# Side-chain replacements in an antibody Fv modelled against a DUF1508 domain-containing protein

A phenylalanine was the most distinctive residue of the site, sitting on a helix that presented a row of valines flanked by acidic side chains. The target was a DUF1508 domain-containing protein from a Sphingobacteriales bacterium, possibly one domain of it, and the binder was an antibody Fv. All structures were computed, and each outcome reflects a prediction about the interface, not a measured affinity.

Target sequence: MPIYRIVFANNTIVSCEEDTQNRPLNTDVYYEKDGQGRLMFAYIKAETFVEAVVMASDLMEQAAKSASLPSKERT

Starting Fv: VH: EVQLQQSGPELVKPGASVKISCKASGYTVTNRYTNWVKQSHGKSLEWIGDIDDDTGSTSYNQKFKARATLTVDKSSSTAYMELRSLTSEDSAVYYCVKLTLSITPIQPMAVWGTGTTVTVSS VL: DIVMTQSPASLAVSLGQRATISCRASKSSNESRRNNVHWYQQKPGQPPKLLIYLASRLASGVPVRFSGSGSGTDFTLNIHPVEEEDVATYYCQHESRHLNTFGSGTKLEIK

A model of the two together, with the target as the first chain:
């Protein structure tokens, strides 16, 4: 299954590209937040660009609900 | 916003080839692939294949693989589809299609080219 | 290798009634977490326009009277209430990484 790399900035998606490296991913979604709880980037297992965009958008909604705390890496 | 401008209509004879261009302009977050779709007589839609705009790597629908060639010129942001050994069944409208991302609201979008009508005279 | 079988080929519906369009995939993708089926509207002289993505998600600017449902092999587009501007041909599409398949289309008319 392809892996998409998502880059976030200014509370929006600024990049969504298929990752061409052989990166092992133990979960469907891996992400990191900055010290202010804002998403920096994510790696998402998705079959299509459309699916990756939707999963990234869902991640942004979830992160906004917990933006008051620094994030932790998802497994 | 991405726009896809295609080359103009083609009138060709059976057995000939046609090469259609698709120039991308504007910018947004896009999937790297340019897709090509055939629409016969305003009816069925058939996916011909796609090309990675960055690497030139291609995938084809088996139906078209022997006769279609997809290429890209990165310096001009232009993708091309060549279709060879034309018959009357190839008379159709051909579209290039790119998937993009809207940010207001955040969602996927599909951008279709202007379409190129190919008429194979019998 | 997925074939999308769309029905009916044409449909005539009175204003204000429900139009129901079906699409069946020849294979269920048991590995897929999401239903990669999309619906398009095409009016004469225009390219197709995305209405519904991932079976049920409404594209921005599309009226809420359009809805999609289904999973696995069976997918449905509903239009309720049908309005004059809905006269068009509708296509389902299955998307995969390197294979895209379209239904044969359903022409909607007002009777």
């Amino acid at each position: 299954m392809p892996i998409y790399r998502i880059v976030f900035a200014n509370n929006t998606i600024v990049s969504c590209e298929e990752d061409t490296q052989n990166r092992p991913l133990n979960t469907d979604v891996y992400y990191e937040k900055d010290g202010q709880g804002r998403l920096m980037f994510a790696y998402i297992k998705a079959e299509t660009f459309v699916e990756a965009v939707v999963m990234a958008s869902d991640l942004m909604e979830q992160a906004a609900k917990s933006a008051s705390l620094p994030s932790k890496e998802r497994t | 916003e991405v726009q896809l401008q295609q080359s103009g209509p083609e009138l060709v004879k059976p057995g000939a080839s046609v090469k259609i261009s698709c120039k991308a302009s504007g910018y947004t977050v896009t999937n790297r692939y340019t897709n090509w779709v055939k629409q016969s007589h305003g009816k069925s839609l058939e996916w011909i294949g796609d090309i990675d705009d960055d690497t030139g790597s291609t995938s084809y629908n088996q139906k078209f693989k022997a006769r279609a060639t997809l290429t890209v010129d990165k310096s001009s942001s232009t993708a091309y589809m060549e279709l060879r050994s034309l018959t009357s069944e190839d008379s159709a409208v051909y579209y290039c299609v790119k998937l993009t991302l809207s940010i207001t609201p955040i969602q996927p979008m599909a951008v279709w080219g202007t379409g190129t009508t190919v008429t194979v005279s019998s | 290798d997925i074939v999308m079988t769309q029905s009916p080929a044409s449909l005539a519906v009175s204003l204000g009634q429900r139009a129901t369009i079906s699409c069946r995939a020849s294979k269920s993708s048991n590995e897929s977490r999401r239903n990669n089926v999309h619906w398009y509207q095409q009016k004469p002289g225009q390219p197709p326009k995305l209405l519904i993505y991932l079976a049920s998600r409404l594209a921005s600017g599309v009226p809420v009277r359009f809805s999609g449902s289904g999973s696995g092999t069976d997918f449905t587009l509903n239009i309720h209430p049908v309005e004059e501007e809905d006269v068009a041909t509708y296509y389902c599409q299955h998307e995969s990484r390197h294979l895209n398949t379209f239904g044969s289309g359903t022409k909607l008319e007002i009777k």

Numbering is sequential along each chain, not by an antibody scheme. H: and L: mark the binder's heavy and light chains, and unprefixed residues belong to the target. In the starting model, CDR-H3 and the region around CDR-L2 covered Phe49, Val50, Val53 and Val54 on the helix, while CDR-H1 met a neighbouring strand at Val14 and Ser15. Each trial was compared with the parent, the best design up to that point.

## Trial 1: H:N31I, H:L101R, L:R57Y

Together, H:N31I, H:L101R and L:R57Y gave a large predicted loss. In the parent, H:Asn31 (CDR-H1) touched Phe49, H:Leu101 (CDR-H3) lay against Ile13 and Val53, and L:Arg57 (CDR-L2) covered Val54 and paired with Asp58. The variant could not be placed reliably. Putting charge among hydrophobic residues and removing a salt bridge were both plausible costs.

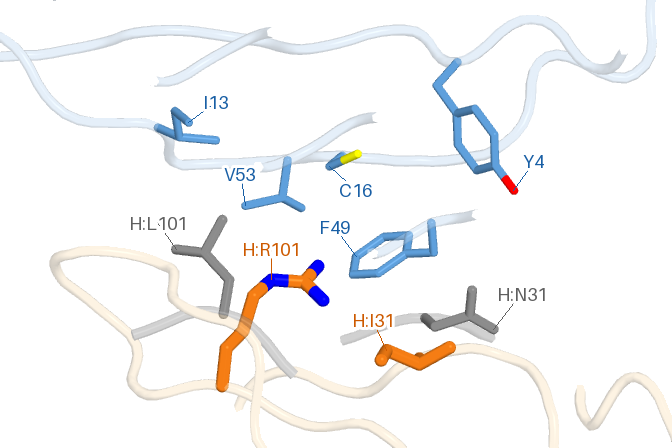
H:L101R and H:N31I near Ile13, Phe49 and Val53, with old side chains in gray, new ones in orange and target residues in blue. Each close-up shows one of several predicted models, with close polar atoms joined by dashes; the text goes by what most predictions agree on, which may be fewer bonds.

## Trial 2: H:Q107F, H:P108W, L:R97Y

The variant with H:Q107F, H:P108W and L:R97Y ranked far lower. In CDR-H3, H:Trp108 kept the proline's contacts with Val53 and Val54 but lost Val50, and H:Phe107 lost a faint touch on Val53. L:Tyr97 (CDR-L3) exchanged the Glu18 salt bridge for a hydrogen bond. H:Asn31 and H:Leu99 also left Phe49, suggesting that added bulk had displaced the heavy-chain loops.

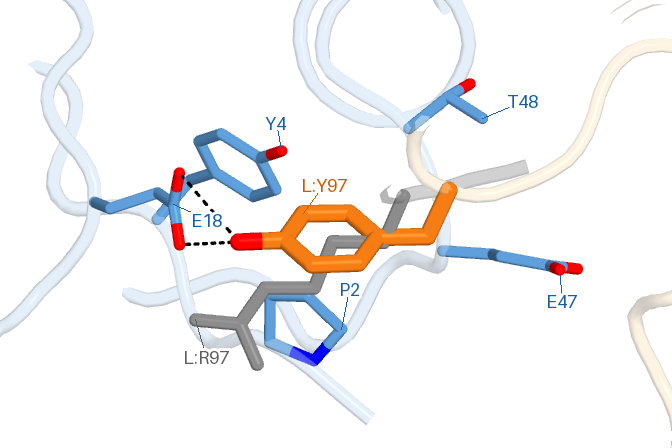
L:R97Y near Pro2 and Glu18.

## Trial 3: H:N31M, H:L99T, L:N36S

H:N31M, H:L99T and L:N36S were predicted to weaken binding greatly, and no dependable pose emerged. H:Asn31 had touched Phe49, H:Leu99 (CDR-H3) had covered Phe49 and Val50, and L:Asn36 (CDR-L1) had hydrogen-bonded to Glu47. The smaller, more polar threonine may have covered that hydrophobic patch poorly.

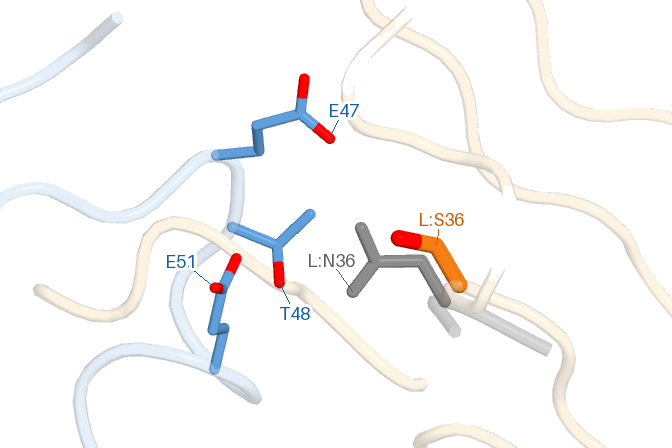
L:N36S near Glu47, Thr48 and Glu51, with the variant laid onto the parent's pose.

## Trial 4: H:I106R, L:H38L, L:E95R

Combining H:I106R, L:H38L and L:E95R was expected to hurt severely. H:Arg106 (CDR-H3) gave up the isoleucine's contact with Met60 and hydrogen-bonded to the Ile13 backbone instead. L:Leu38 (CDR-L1) lost a marginal contact with Val50, and L:Arg95 (CDR-L3) only grazed Thr48, where glutamate had rested. The new hydrogen bond apparently did not offset the lost packing.

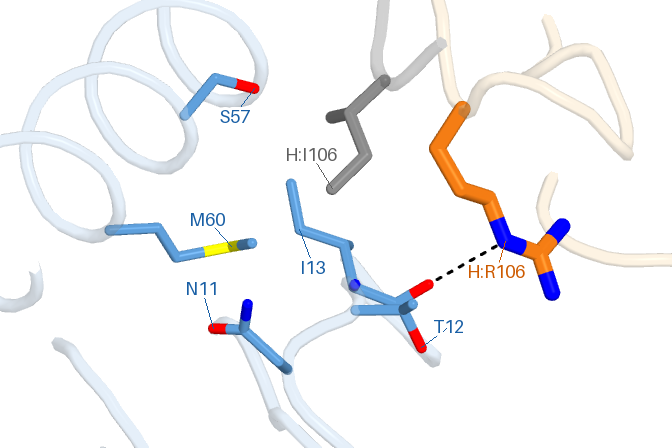
H:I106R near Thr12, Ile13 and Met60.

## Trial 5: H:T30P, L:L54R

With H:T30P and L:L54R, the design ranked lower. Position H:30 (CDR-H1) stayed peripheral. L:Arg54 (CDR-L2) retained the leucine's contacts with Val50 and Val54 and reached Glu51 without forming a salt bridge, while L:Arg33 lost its pairing with Asp28. An unpaired charge over the valines may have been unfavourable, as may proline's constraint on CDR-H1.

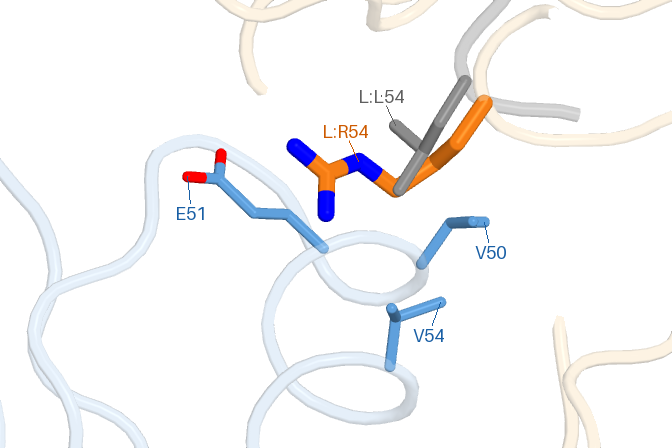
L:L54R near Val50, Glu51 and Val54.

## Trial 6: H:Y33F, H:L101I

H:Y33F and H:L101I left the ranking essentially unchanged, and the parent was retained. H:Phe33 (CDR-H1) lost the tyrosine's faint contact with Glu18. H:Ile101 kept Ile13 and Val53 and added Phe49, consistent with one aliphatic side chain standing in for another between strand and helix.

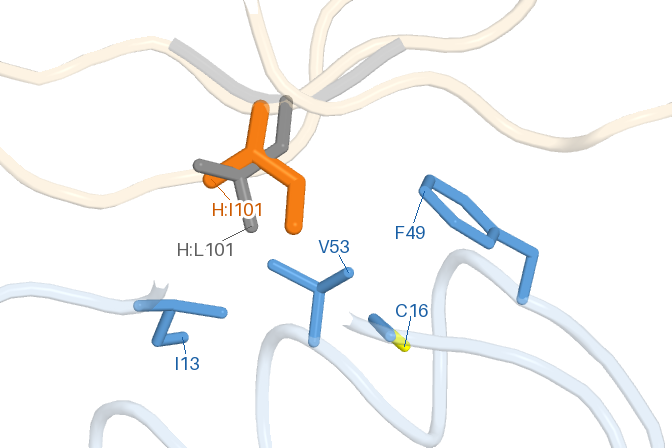
H:L101I near Ile13, Phe49 and Val53.

## Trial 7: H:L101P, H:I103R, L:E95D

The set H:L101P, H:I103R and L:E95D made no appreciable predicted difference and was not kept. H:Pro101 held Ile13 and Val53 and reached Phe49, so a compact nonpolar ring also seemed adequate there. H:Arg103 (CDR-H3) stayed at the margin near Thr12, and L:Asp95 preserved both the negative charge and the Thr48 contact.

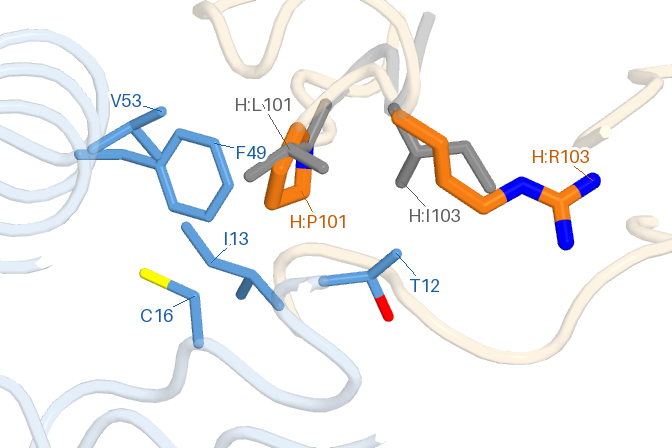
H:L101P and H:I103R near Thr12, Ile13, Phe49 and Val53.

## Trial 8: L:N36Q, L:Y53W, L:L54V

L:N36Q, L:Y53W and L:L54V produced a large predicted loss, with the complex left uncertain. Framework residue L:Tyr53 and its neighbour L:Leu54 had both covered Val50 and Val54, and L:Asn36 had bonded to Glu47. Each replacement kept the chemical class but altered the size, suggesting that shape mattered in this region.

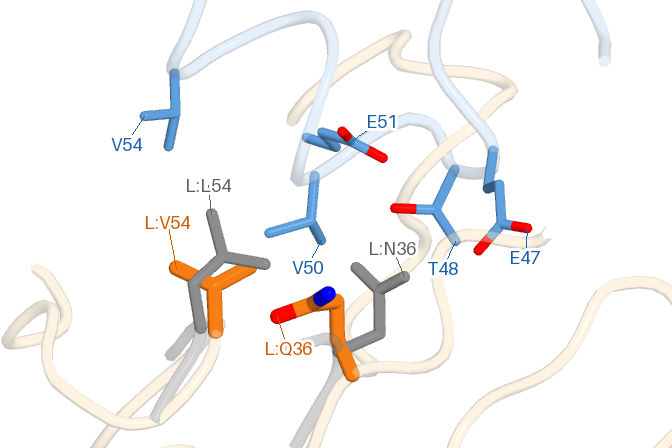
L:L54V and L:N36Q near Glu47, Val50 and Val54, with the variant laid onto the parent's pose.

## Trial 9: H:Y33F, L:N36S, L:L54F

The design carrying H:Y33F, L:N36S and L:L54F was predicted to bind worse. H:Phe33 remained marginal at Glu18, and the shorter L:Ser36 lost the Glu47 hydrogen bond. L:Phe54 contacted Glu51 and Val54 but left Val50, and L:Arg57 came off Val54. The rigid ring may have fitted the valines less well than leucine.

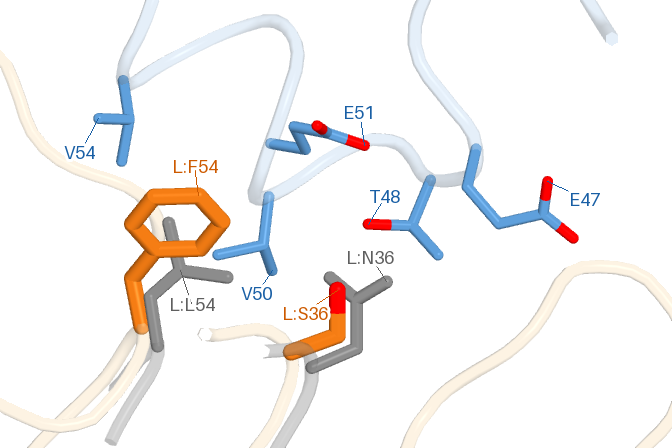
L:L54F and L:N36S near Glu47, Val50, Glu51 and Val54.

## Trial 10: H:T30Y, L:R34K, L:N36R

After H:T30Y, L:R34K and L:N36R, the design ranked about level with the parent, which stayed in place. H:Tyr30 only brushed Phe49. In CDR-L1, L:Lys34 loosened the arginine's contact with Glu51, while L:Arg36 traded the Glu47 hydrogen bond for packing and a salt bridge to Glu51. Together with the lost pairing of L:Arg33 and Asp28, these changes may have cancelled out.

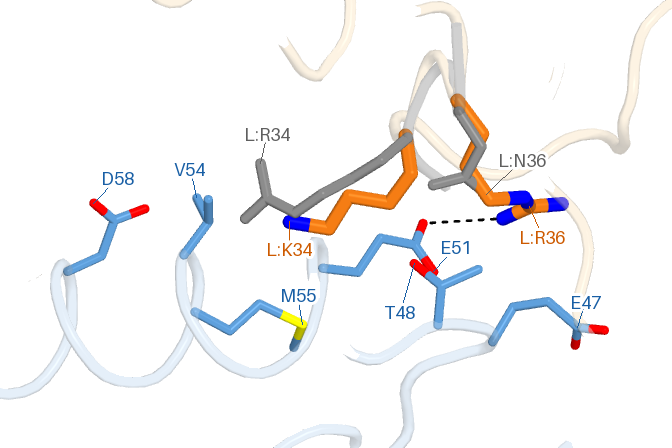
L:N36R and L:R34K near Glu47 and Glu51.

## Trial 11: H:R32T, H:T100Y, L:R34E

A predicted loss followed H:R32T, H:T100Y and L:R34E. H:Thr32 (CDR-H1) lost a slight contact with Thr20, and H:Tyr100 (CDR-H3) remained at the edge of Phe49. L:Glu34 withdrew from Glu51, plausibly through charge repulsion. H:Asn31 and H:Leu99 also lost Phe49, and H:Val29 lost Val14, so the cost may have involved both chains.

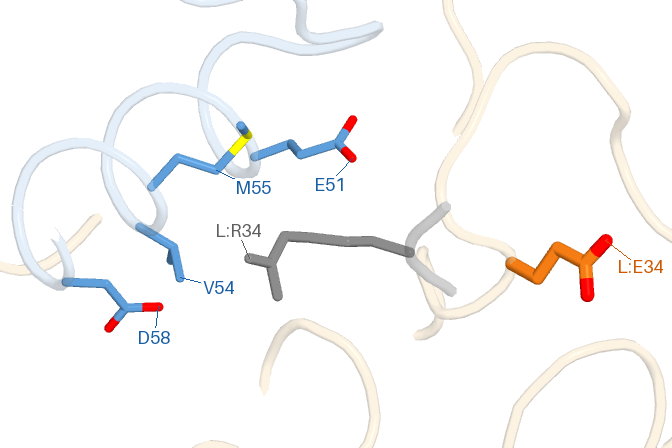
L:R34E near Glu51 and Asp58.

## Trial 12: L:R33K, L:S96A

L:R33K and L:S96A gave a predicted gain, and this variant became the parent. L:Arg33 (CDR-L1) had touched Met1, paired with Asp28 and hydrogen-bonded to the Lys45 backbone, yet the lysine made no persistent contact. L:Ala96 (CDR-L3), like the serine, only skimmed the target near Thr48. L:Asn36 and L:Leu54 gained packing against Glu51, hinting at closer seating on the helix, but the contacts did not clearly explain the gain.

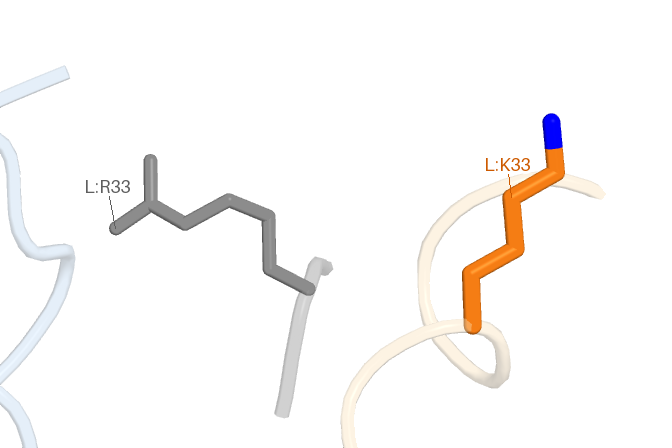
L:R33K, with the old binder laid onto the new pose and no target residue close enough to draw.

## Trial 13: H:P108R, L:R57I

The pair H:P108R and L:R57I ranked far below the new parent and yielded no trustworthy pose. H:Pro108 had sat against Val50, Val53 and Val54, a surface offering arginine no charge partner. Isoleucine at L:57 could not reproduce the salt bridge to Asp58. Either replacement could have been responsible.

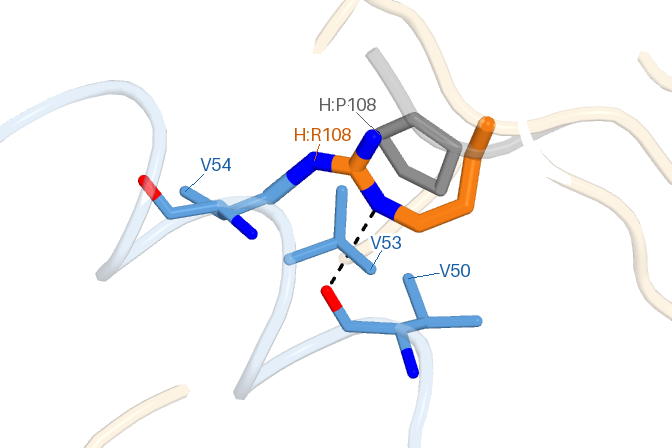
H:P108R near Val50, Val53 and Val54.

## Trial 14: H:I103L, L:R34Y, L:R97H

H:I103L, L:R34Y and L:R97H were predicted to be roughly neutral and were not carried forward. H:Leu103 stayed peripheral. L:Tyr34 lay along Glu51, Val54 and Met55, whereas the parent's arginine had touched Met1. L:His97 kept Pro2, replaced the Glu18 salt bridge with a hydrogen bond, and bonded to Glu47 through its backbone. These additions may have balanced the loss of Val50 by H:Leu99 and of the Asp58 salt bridge by L:Arg57.

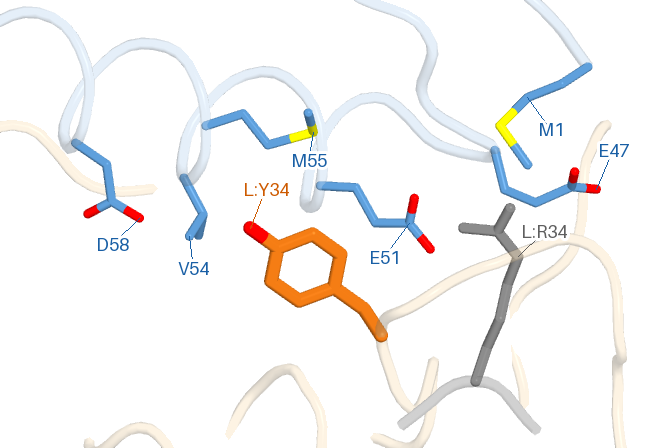
L:R34Y near Met1, Glu51, Val54 and Met55.

## Trial 15: H:Y33L, L:N36F

Introducing H:Y33L and L:N36F was expected to hurt. H:Leu33 lost the slight Glu18 contact. L:Phe36 lay against Glu47 and Glu51 but could not make the hydrogen bond that asparagine made to Glu51 in this parent, and L:Arg57 lost its Asp58 pairing. A nonpolar ring was probably a poor partner for these carboxylates.

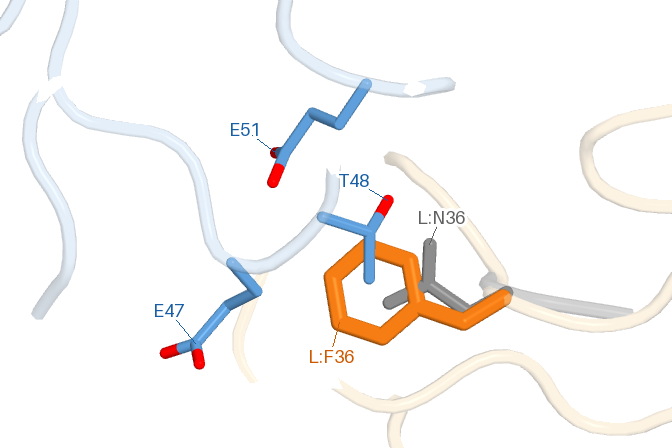
L:N36F near Glu47 and Glu51.

## Trial 16: L:Y53R, L:R97E

L:Y53R with L:R97E was predicted to bind much worse, and its placement was unresolved. The former replaced the aromatic cover of Val50 and Val54 with a charged chain. The latter put an acid where arginine had touched Pro2 and paired with Glu18. Lost packing and charge repulsion could both have contributed.

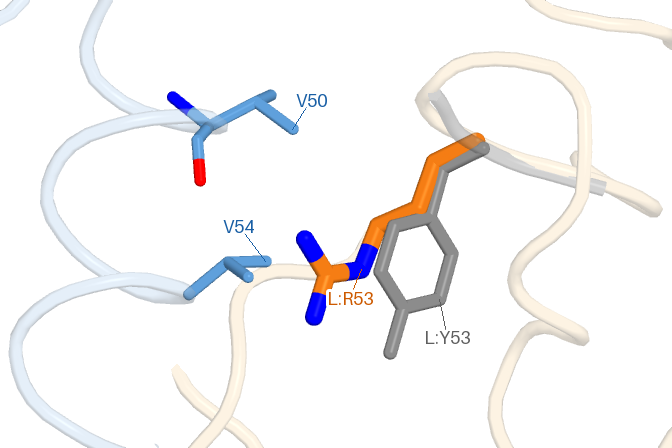
L:Y53R near Val50 and Val54, with the variant laid onto the parent's pose.

## Trial 17: H:I106W, L:Y53L, L:R57Q

For H:I106W, L:Y53L and L:R57Q, the result was a large predicted loss. H:Trp106 left Met60, touching Thr12 and bonding to Ser57 through its backbone. L:Leu53 kept Val50 but not Val54, and neutral L:Gln57 kept Val54 without the Asp58 salt bridge. Each thus gave up part of the hold on the helix, and the effects may have accumulated.

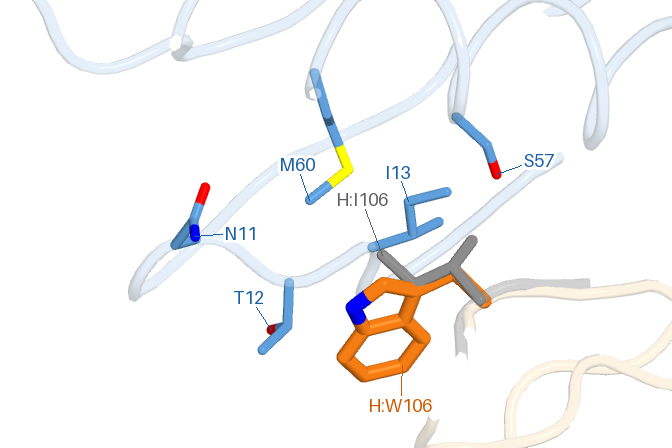
H:I106W near Thr12, Ser57 and Met60.

## Trial 18: H:T30S, H:N31S, L:N100A

The variant with H:T30S, H:N31S and L:N100A ranked higher and replaced the parent. H:Ser30 still grazed Cys16 and Phe49, H:Ser31 retained the Phe49 contact, and position L:100 (CDR-L3) had no lasting target contact before or after. Smaller side chains may have eased the fit of the loops, but the contacts offered no explanation and no replacement was isolated.

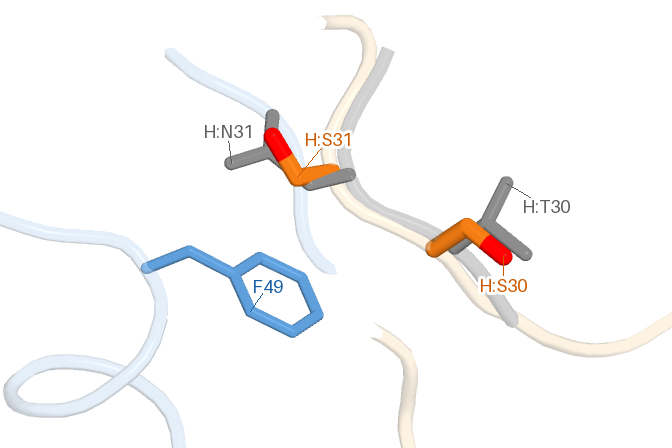
H:T30S and H:N31S beside Phe49.

## The resulting design and what the target favours

The best design overall was that of trial 18, carrying H:T30S, H:N31S, L:R33K, L:S96A and L:N100A. It ranked higher than the start, and its interface was modelled with confidence.

Final Fv: VH: EVQLQQSGPELVKPGASVKISCKASGYTVSSRYTNWVKQSHGKSLEWIGDIDDDTGSTSYNQKFKARATLTVDKSSSTAYMELRSLTSEDSAVYYCVKLTLSITPIQPMAVWGTGTTVTVSS VL: DIVMTQSPASLAVSLGQRATISCRASKSSNESKRNNVHWYQQKPGQPPKLLIYLASRLASGVPVRFSGSGSGTDFTLNIHPVEEEDVATYYCQHEARHLATFGSGTKLEIK

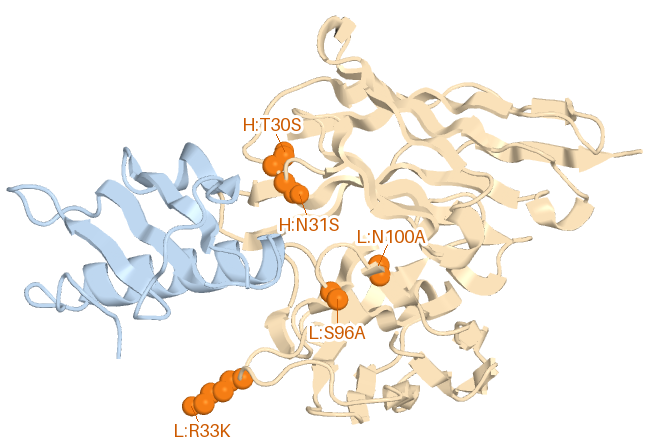
The whole final complex, with the target in pale blue, the binder in pale orange and side chains that differ from the start as orange spheres.

Because replacements were always made in groups, preferences at single positions remained inferences. The predictions favoured a closely fitted nonpolar cover for the helix: H:Leu99 on Phe49 and Val50, H:Pro108 on Val50, Val53 and Val54, L:Tyr53 and L:Leu54 on Val50 and Val54, and H:Ile106 on Met60 and Thr12. Every variant altering one of these ranked lower. H:101 tolerated leucine, isoleucine or proline against Ile13 and Val53, and H:Val29 covered the strand from Val14 to Cys16.

Around this core, the predictions favoured basic or hydrogen-bonding partners for the target's acids: L:Arg57 and L:Arg34 at Asp58, L:Arg97 at Glu18, and L:Ser32 and L:Asn36 at Glu51. Arginine at L:36, lysine or tyrosine at L:34, and histidine at L:97 appeared in neutral variants. Small serines at H:30 and H:31 and an acid at L:95, beside Thr48, were also compatible with the site.

The predictions argued against charge or extra bulk on the hydrophobic core, larger nonpolar residues at H:31, replacing L:Arg57, and acids facing Glu18 or Glu51. They favoured preserving the fit to the helix and making conservative replacements at its margins.